# A small helical binder on the surface of a zinc-ribbon protein

Let us begin with the surface the binder covered: a row of strands and their adjoining loops on a zinc-ribbon domain-containing protein from a Verrucomicrobiales bacterium. It offered aromatic rings and methionines for packing, along with charged side chains for salt bridges.

Here is the target: MGWLGQGLAMAMTECAECGKPISTSAVMCPHCGAPPEVALMAKMAEGAPVDWVDRAVREALRQPEGDLDFSRVEMLKHEAAGVKDLQPVVMELKKFPGLKMLSLSRNEITDVAPLAELAGLRYLFLEKNRIHDPAPLCDLKALKQLWLYGNPLHREEIIMLEQALPKCEVFF

And here is the starting binder, 73 residues long: DDDDDPGVDGSPAAKEGRAQMIRVIVVARFEFRADRSPERRARIRALLDAIAEAYRESRRIRREARELKRELQ

Computed backbone of the complex, before any changes:
């Protein structure tokens, strides 16, 4: 384990997803399954300029140090990071040919057109962004679930998505 | 989704709670694929048991939890 943030964290913290108290040593929140917020935040706070991709990959693989095998990465999360422009994010995500699940929840995203390049995605989490035009997501034909809660969307856009992606369950 | 099932709370807050648990199960599936250690398996099995009990009125959530538990074998 490469975490040095124990000096900054108490034995208990609050889950970033559900707000309930959890142990800082917990692998995941027992209430909602989310990773402990303190461990993630402490690691980010300790970093000098850190490639967010490297951090996300190490978290996804549970491999804080050592060589990374990008081909085995099927899930990445880059949440609550103030992301507005997806172009540089998607450029980095092309390094992961096996990527099937991507979470970009709780950012400030408006333009989702760059995501159309990630045709292999099966699960896409975009909750709590600023998306008003989801039309580019219609190109993601492999999607099984698309999460859009907390975006400025109307029922008309959801109907359009459901018609273009009939095998995809849309959560809005 | 359980919206049409008798005995399932149809309120927006309850729907969001059930949706959140489905999200948790999806994430757990991918976390297990990344690390299949016996320790990870046991923790995910315990989590799925807790979710299925807390949402025992939701047929969808119980089914999702059972399906992942079978993959943990």
């Amino acid at each position: 384990m490469g975490w040095l943030g124990q000096g900054l964290a108490m034995a208990m913290t609050e889950c970033a997803e559900c707000g309930k108290p959890i142990s800082t040593s917990a692998v995941m929140c027992p209430h909602c399954g989310a990773p402990p917020e303190v461990a993630l935040m402490a690691k980010m706070a300790e970093g000098a300029p850190v490639d967010w991709v490297d951090r996300a990959v190490r978290e996804a693989l549970r491999q804080p140090e050592g060589d990374l095998d990008f081909s085995r990465v099927e899930m990445l999360k880059h949440e609550a990071a103030g992301v507005k422009d997806l172009q540089p994010v998607v450029m980095e995500l092309k390094k992961f040919p096996g990527l099937k699940m991507l979470s970009l929840s709780r950012n400030e995203i408006t333009d989702v057109a760059p995501l159309a390049e990630l045709a292999g995605l099966r699960y896409l989490f975009l909750e709590k962004n600023r998306i008003h035009d989801p039309a580019p997501l219609c190109d993601l034909k492999a999607l099984k679930q698309l999460w859009l809660y907390g975006n400025p969307l109307h029922r008309e856009e959801i109907i359009m998505l459901e018609q273009a992606l009939p095998k995809c369950e849309v959560f809005f | 989704d359980d919206d049409d099932d008798p005995g399932v709370d149809g309120s927006p807050a309850a729907k969001e709670g059930r949706a959140q648990m489905i999200r948790v199960i999806v994430v757990a599936r991918f976390e297990f694929r990344a690390d299949r250690s016996p320790e990870r398996r046991a923790r995910i099995r315990a989590l799925l048991d807790a979710i299925a009990e807390a949402y025992r009125e939701s047929r969808r959530i119980r089914r999702e939890a059972r399906e992942l538990k079978r993959e943990l074998q």

Every structure and outcome you will meet was computed, and none was tested at the bench.

At the start, the binder's first helix made most of the contacts, through Ala19, Ile22, Arg23, Val26, Phe30 and Arg33, while Arg60 reached in from the third helix. A script chose the substitutions and made each variant from the best design so far, which I will call the template.

## The first helix and its neighbour

We start with L47F, in the second helix, where leucine had no steady contact with the target. The variant was predicted to underperform the template by a wide margin. It could not be placed reliably on the target; perhaps the larger ring disturbed the binder's own packing.

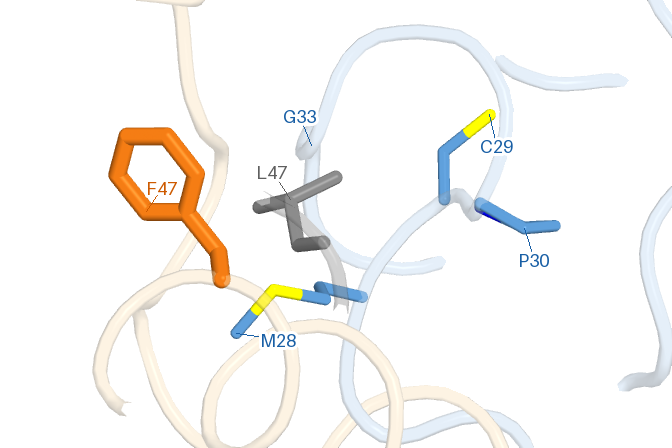
L47F is laid onto the template's pose near target Met28, Cys29 and Pro30, with the old side chain gray, the new one orange and target residues blue. In every panel, a dashed line is a polar contact in that particular model; only those that persist from model to model count as bonds in the text.

Next came Q20V/R33K, in the first helix. Gln20 had grazed target Trp147, and Arg33 had formed a salt bridge with target Glu74. With this pair, the binder was expected to hold the target less firmly. Its position was uncertain, and I cannot separate the two substitutions.

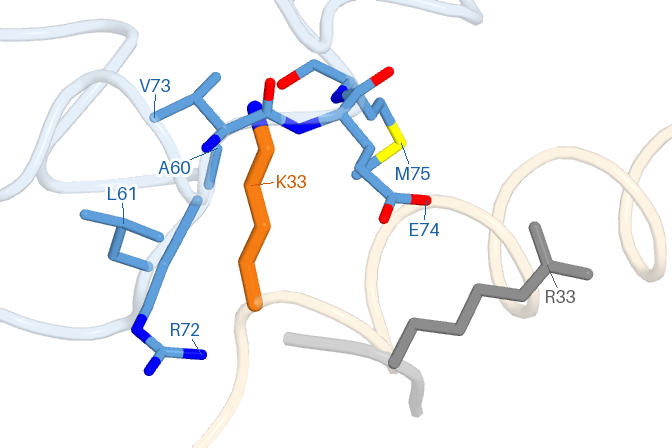
R33K is laid onto the template's pose near target Val73, Glu74 and Met75.

A14G/E31L changed the same helix. Ala14 had no lasting partner, while Glu31 lightly touched target Arg62, Met75 and Lys77. Predicted affinity fell sharply, and no dependable pose emerged. Glycine may have loosened the helix, and leucine removed a negative charge near two positive ones.

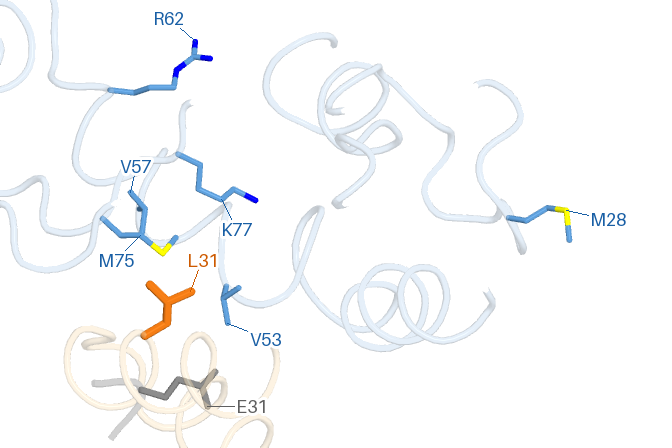
E31L is shown with target Arg62, Met75 and Lys77.

E31V then replaced that lightly touching glutamate alone. Modelled with the target, it seemed a far weaker binder, with no settled placement. This suggests that Glu31 mattered despite its faint contacts, possibly through charge, although valine also suits helices poorly.

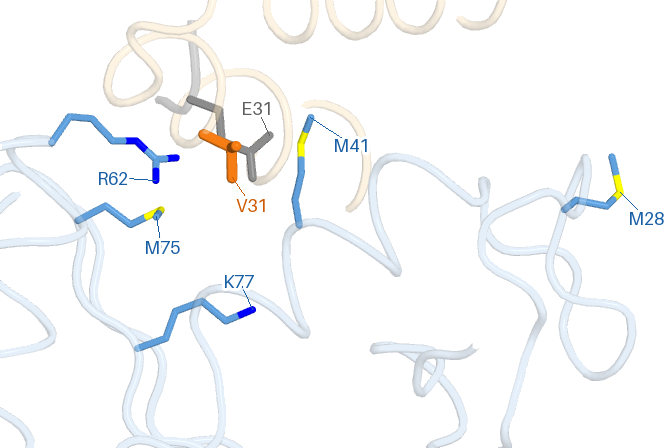
E31V appears beside target Arg62, Met75 and Lys77.

K15M/R33H combined a first-helix lysine that had no steady contact with the arginine that paired with target Glu74. The computed interface was likely much worse than the template's, and no new contacts could be trusted. Histidine, shorter and mostly neutral, would replace that salt bridge poorly, but Met15 may share the blame.

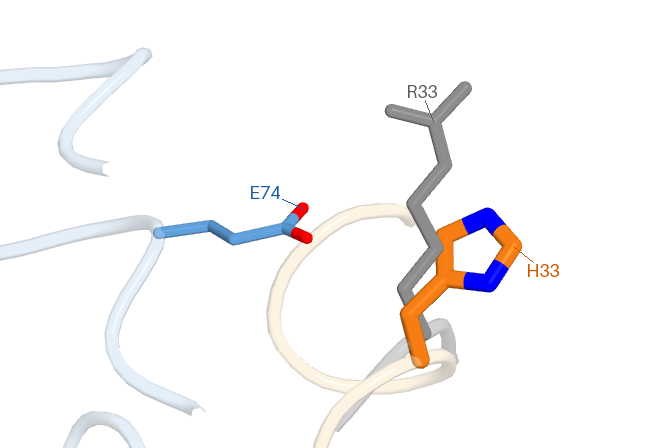
R33H is drawn with target Glu74.

M21T/I22F altered neighbours in the middle of the helix. Met21 had no regular partner, and Ile22 rested against target Phe171. In the prediction, this variant fell far behind the template and found no convincing pose. Phenylalanine might have crowded the target's ring, or threonine might have weakened the helix.

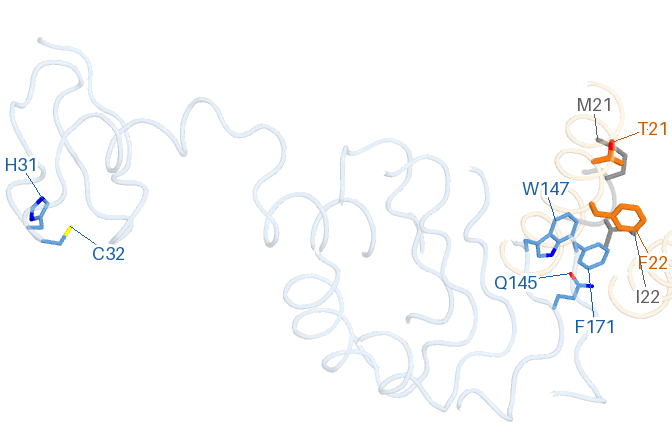
M21T/I22F is shown with target Gln145, Trp147 and Phe171.

R29K exchanged one positive side chain for another at a first-helix position without steady target contact. With it, the modelled binder held the target much more firmly, and this became the template. Lys29 found no lasting partner either, and the salt bridge from binder Arg33 to target Glu74 disappeared. The contacts do not explain the gain.

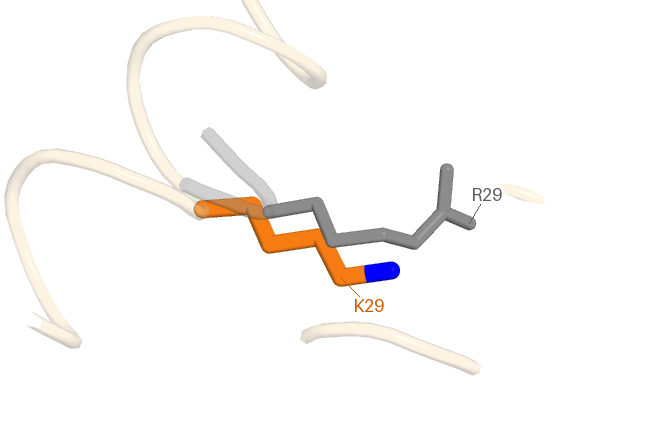
R29K is shown with no target residue close enough to draw.

## The second helix and the central contact face

Now carrying Lys29, we come to I44L, at a second-helix isoleucine that did not engage the target. Predicted affinity dropped steeply. Leu44 made no steady contact either, but the binder shifted. Its Lys15 and Glu16 reached target Tyr149, and its Ile22 met target Trp147. Meanwhile, target Arg62 lost its packing and salt bridge with binder Asp35, and its closeness to binder Arg40. A change of shape within the binder may have been enough to move the interface.

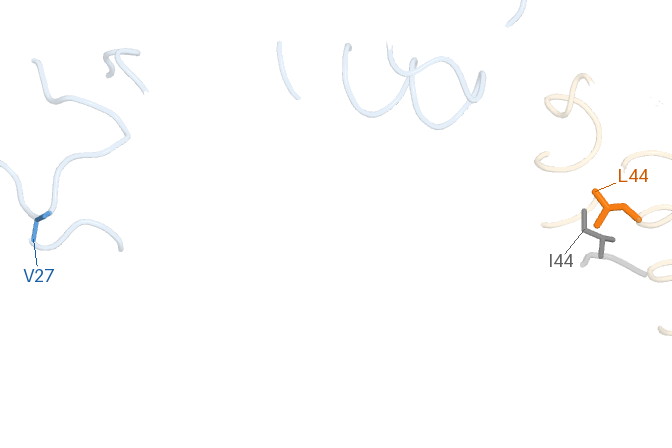
I44L appears with target Val27.

V26F/L47W enlarged both Val26, which lay against target Tyr123, and Leu47, which had no steady partner. In the modelled complex, this looked like a much weaker binder. No reliable pose remained, and either ring could have been too bulky.

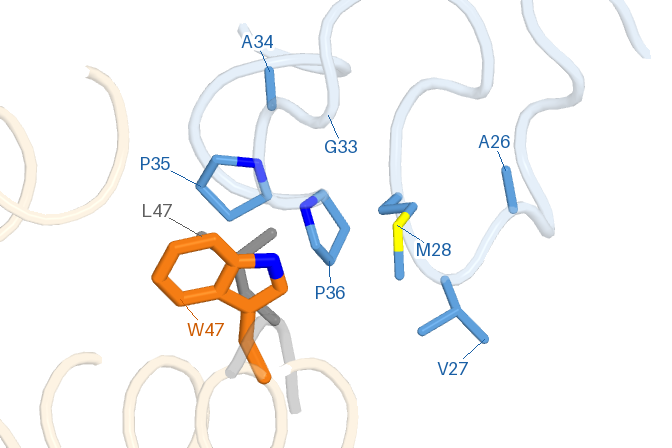
L47W is drawn near target Val27, Met28 and Pro35.

V26Y changed only the valine against target Tyr123. Its predicted interface was probably far poorer than the template's, and its placement was unresolved. Both variants with a ring at position 26 thus fared badly, which suggests room for only a small side chain.

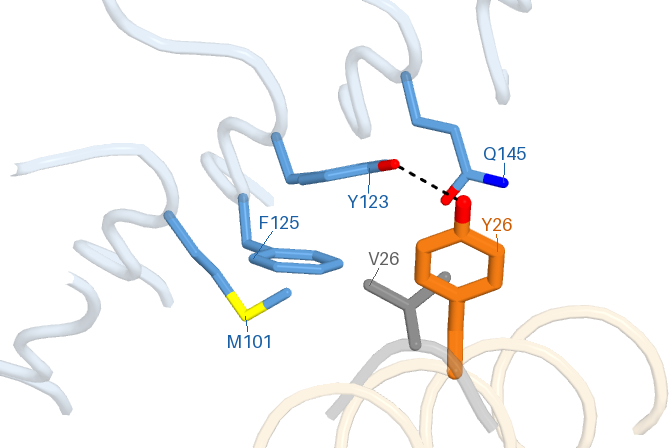
V26Y is shown among target Met101, Tyr123, Phe125 and Gln145.

Then came Q20E/E31A. In this template, Gln20 had no steady contact, while Glu31 formed a salt bridge with target Lys77. The variant was computed to underperform the template badly, without a trustworthy pose. Alanine suits helices, so lost charge is a plausible thread through the Glu31 replacements, though Glu20 may also have contributed here.

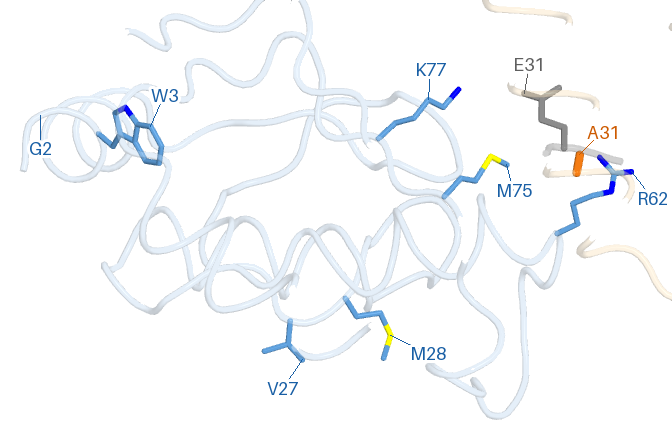
E31A appears with target Arg62, Met75 and Lys77.

M21Q/A50G changed one residue in each of the first two helices, neither in steady contact with the target. The binder was predicted to hold on far less firmly, and it could not be positioned with confidence. A more polar side chain and a flexible glycine may have undermined its fold.

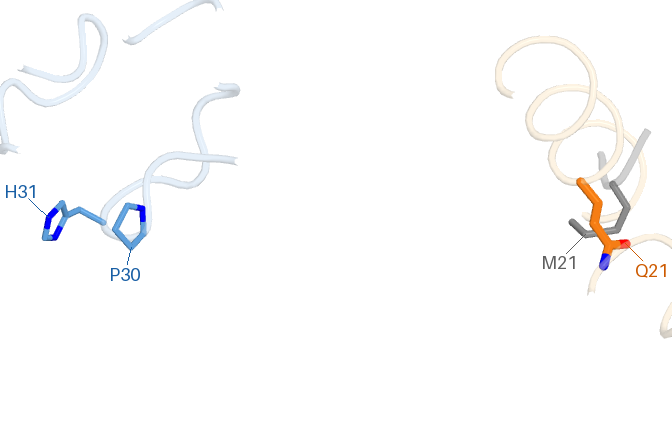
M21Q is drawn beside target Pro30 and His31.

## The edges of the interface

D1S/E16Q removed two negative charges. Asp1, at the tip of the opening loop, had no stable contact, and Glu16, in the first helix, just brushed target Tyr149. Predicted affinity went up, and both substitutions joined the template. Neither new residue made a steady contact. Less repulsion from acidic target residues such as Glu169 is possible, but I cannot credit either change alone.

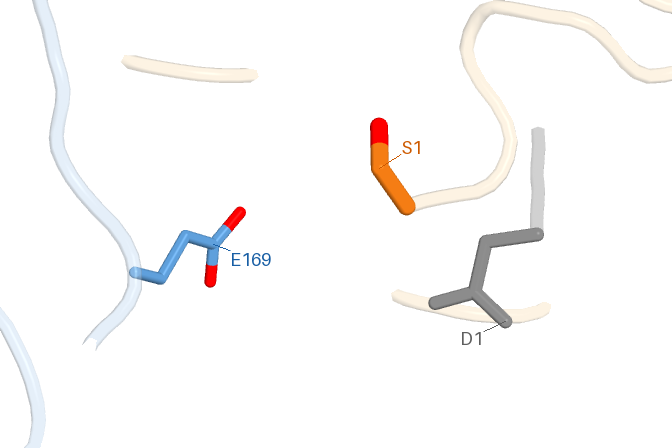
D1S is shown with target Glu169.

R56P replaced a loop arginine that had no regular target partner. Modelled in the complex, it appeared to be a weaker binder. Pro56 made no steady contact, although binder Glu64 gained a hydrogen bond to target Gln145. Proline may have constrained the loop unfavorably; notice that an added bond did not guarantee a better design.

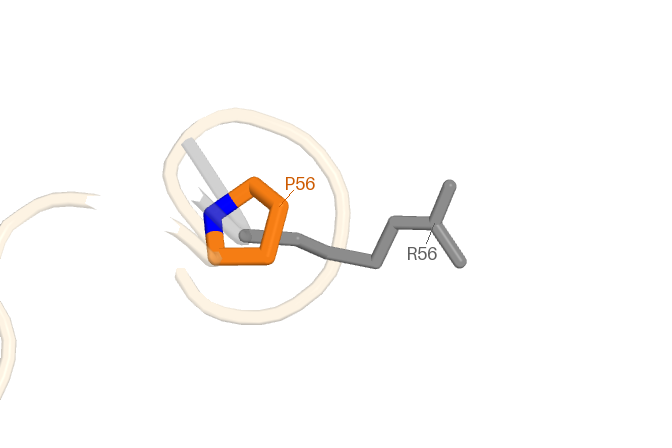
R56P is shown with no target residue within drawing range.

In A19D/A65V, the first-helix Ala19 had packed against target Trp147 and Phe171, while the third-helix Ala65 had no lasting contact. The computed interface was likely better, and this variant became the template. Asp19 kept both aromatic partners and added packing and a hydrogen bond with target Tyr149. That tyrosine also gained a hydrogen bond from binder Lys15 and packing from binder Gln16. Tyrosine offers both a ring and a hydroxyl, so this polar cluster plausibly helped. Val65 had no steady contact, but its contribution was not isolated.

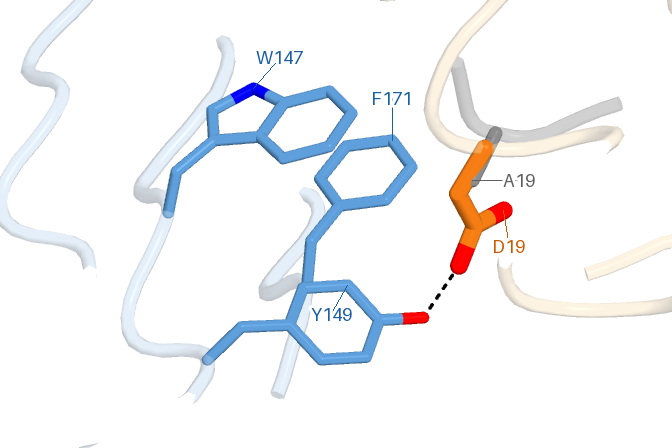
A19D is drawn with target Trp147, Tyr149 and Phe171.

R33K/D35Y changed Arg33, by now only grazing target Glu74, and loop residue Asp35, which had no steady contact in this template. The prediction put it far below the template. Lys33 formed a salt bridge with target Glu74, Tyr35 found no partner, and the binder moved. Its Lys15 bonded to the backbone of target Phe172, and its Ile22 and Val27 met target Trp147 and Phe125, respectively. However, binder Arg60 lost its salt bridge to target Glu169. That loss, or the shift itself, may have outweighed the gains.

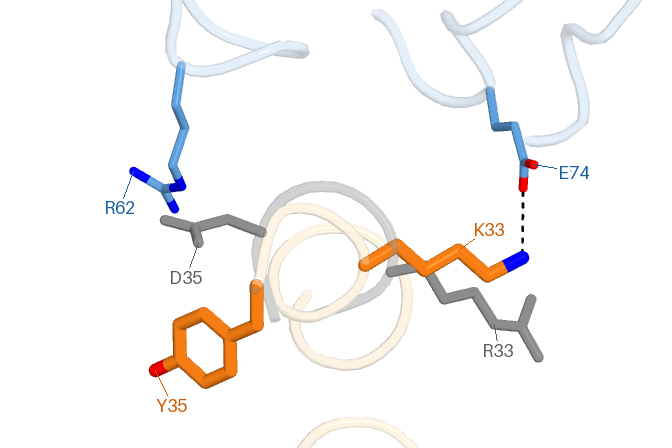
R33K/D35Y appears with target Arg62 and Glu74.

## The whole interface

The best design overall was D1S/E16Q/A19D/R29K/A65V, predicted to bind far better than the starting binder, with a confidently modelled interface.

Its sequence was: SDDDDPGVDGSPAAKQGRDQMIRVIVVAKFEFRADRSPERRARIRALLDAIAEAYRESRRIRREVRELKRELQ

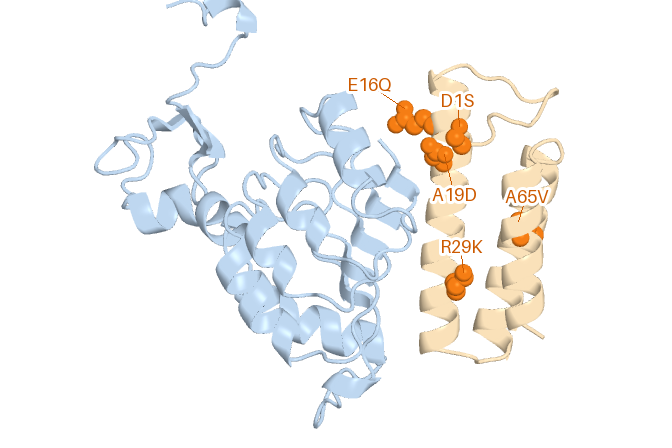
The final complex shows the target in pale blue and the binder in pale orange, with side chains that differ from the start as orange spheres.

So what does this target want? The predictions favored a helix laid against its aromatic surface. Binder Arg23 paired with target Glu79 and Glu127, hydrogen-bonded to Ser105, and lay against Phe125 and Trp147. Binder Phe30 nestled among target Glu74, Met75, Lys100, Met101 and Tyr123. Target Glu169 took a salt bridge from binder Arg60 and a hydrogen bond from the backbone of binder Ser1. Arg23, Phe30 and Arg60 were never substituted, so the case for them rests on contacts alone.

Elsewhere on the binder, the predictions favored compact hydrophobic side chains at 22 and 26, an aspartate at 19 able to bond with target Tyr149, a glutamate at 31 and, for unexplained reasons, a lysine at 29. They went against variants with rings at 22, 26 or 47, glycine in the helices, leucine at 44, proline at 56 or a replacement for Arg33, though several of these were seen only in pairs. Above all, they favored caution beyond the contact face, where even a conservative substitution could change predicted binding greatly.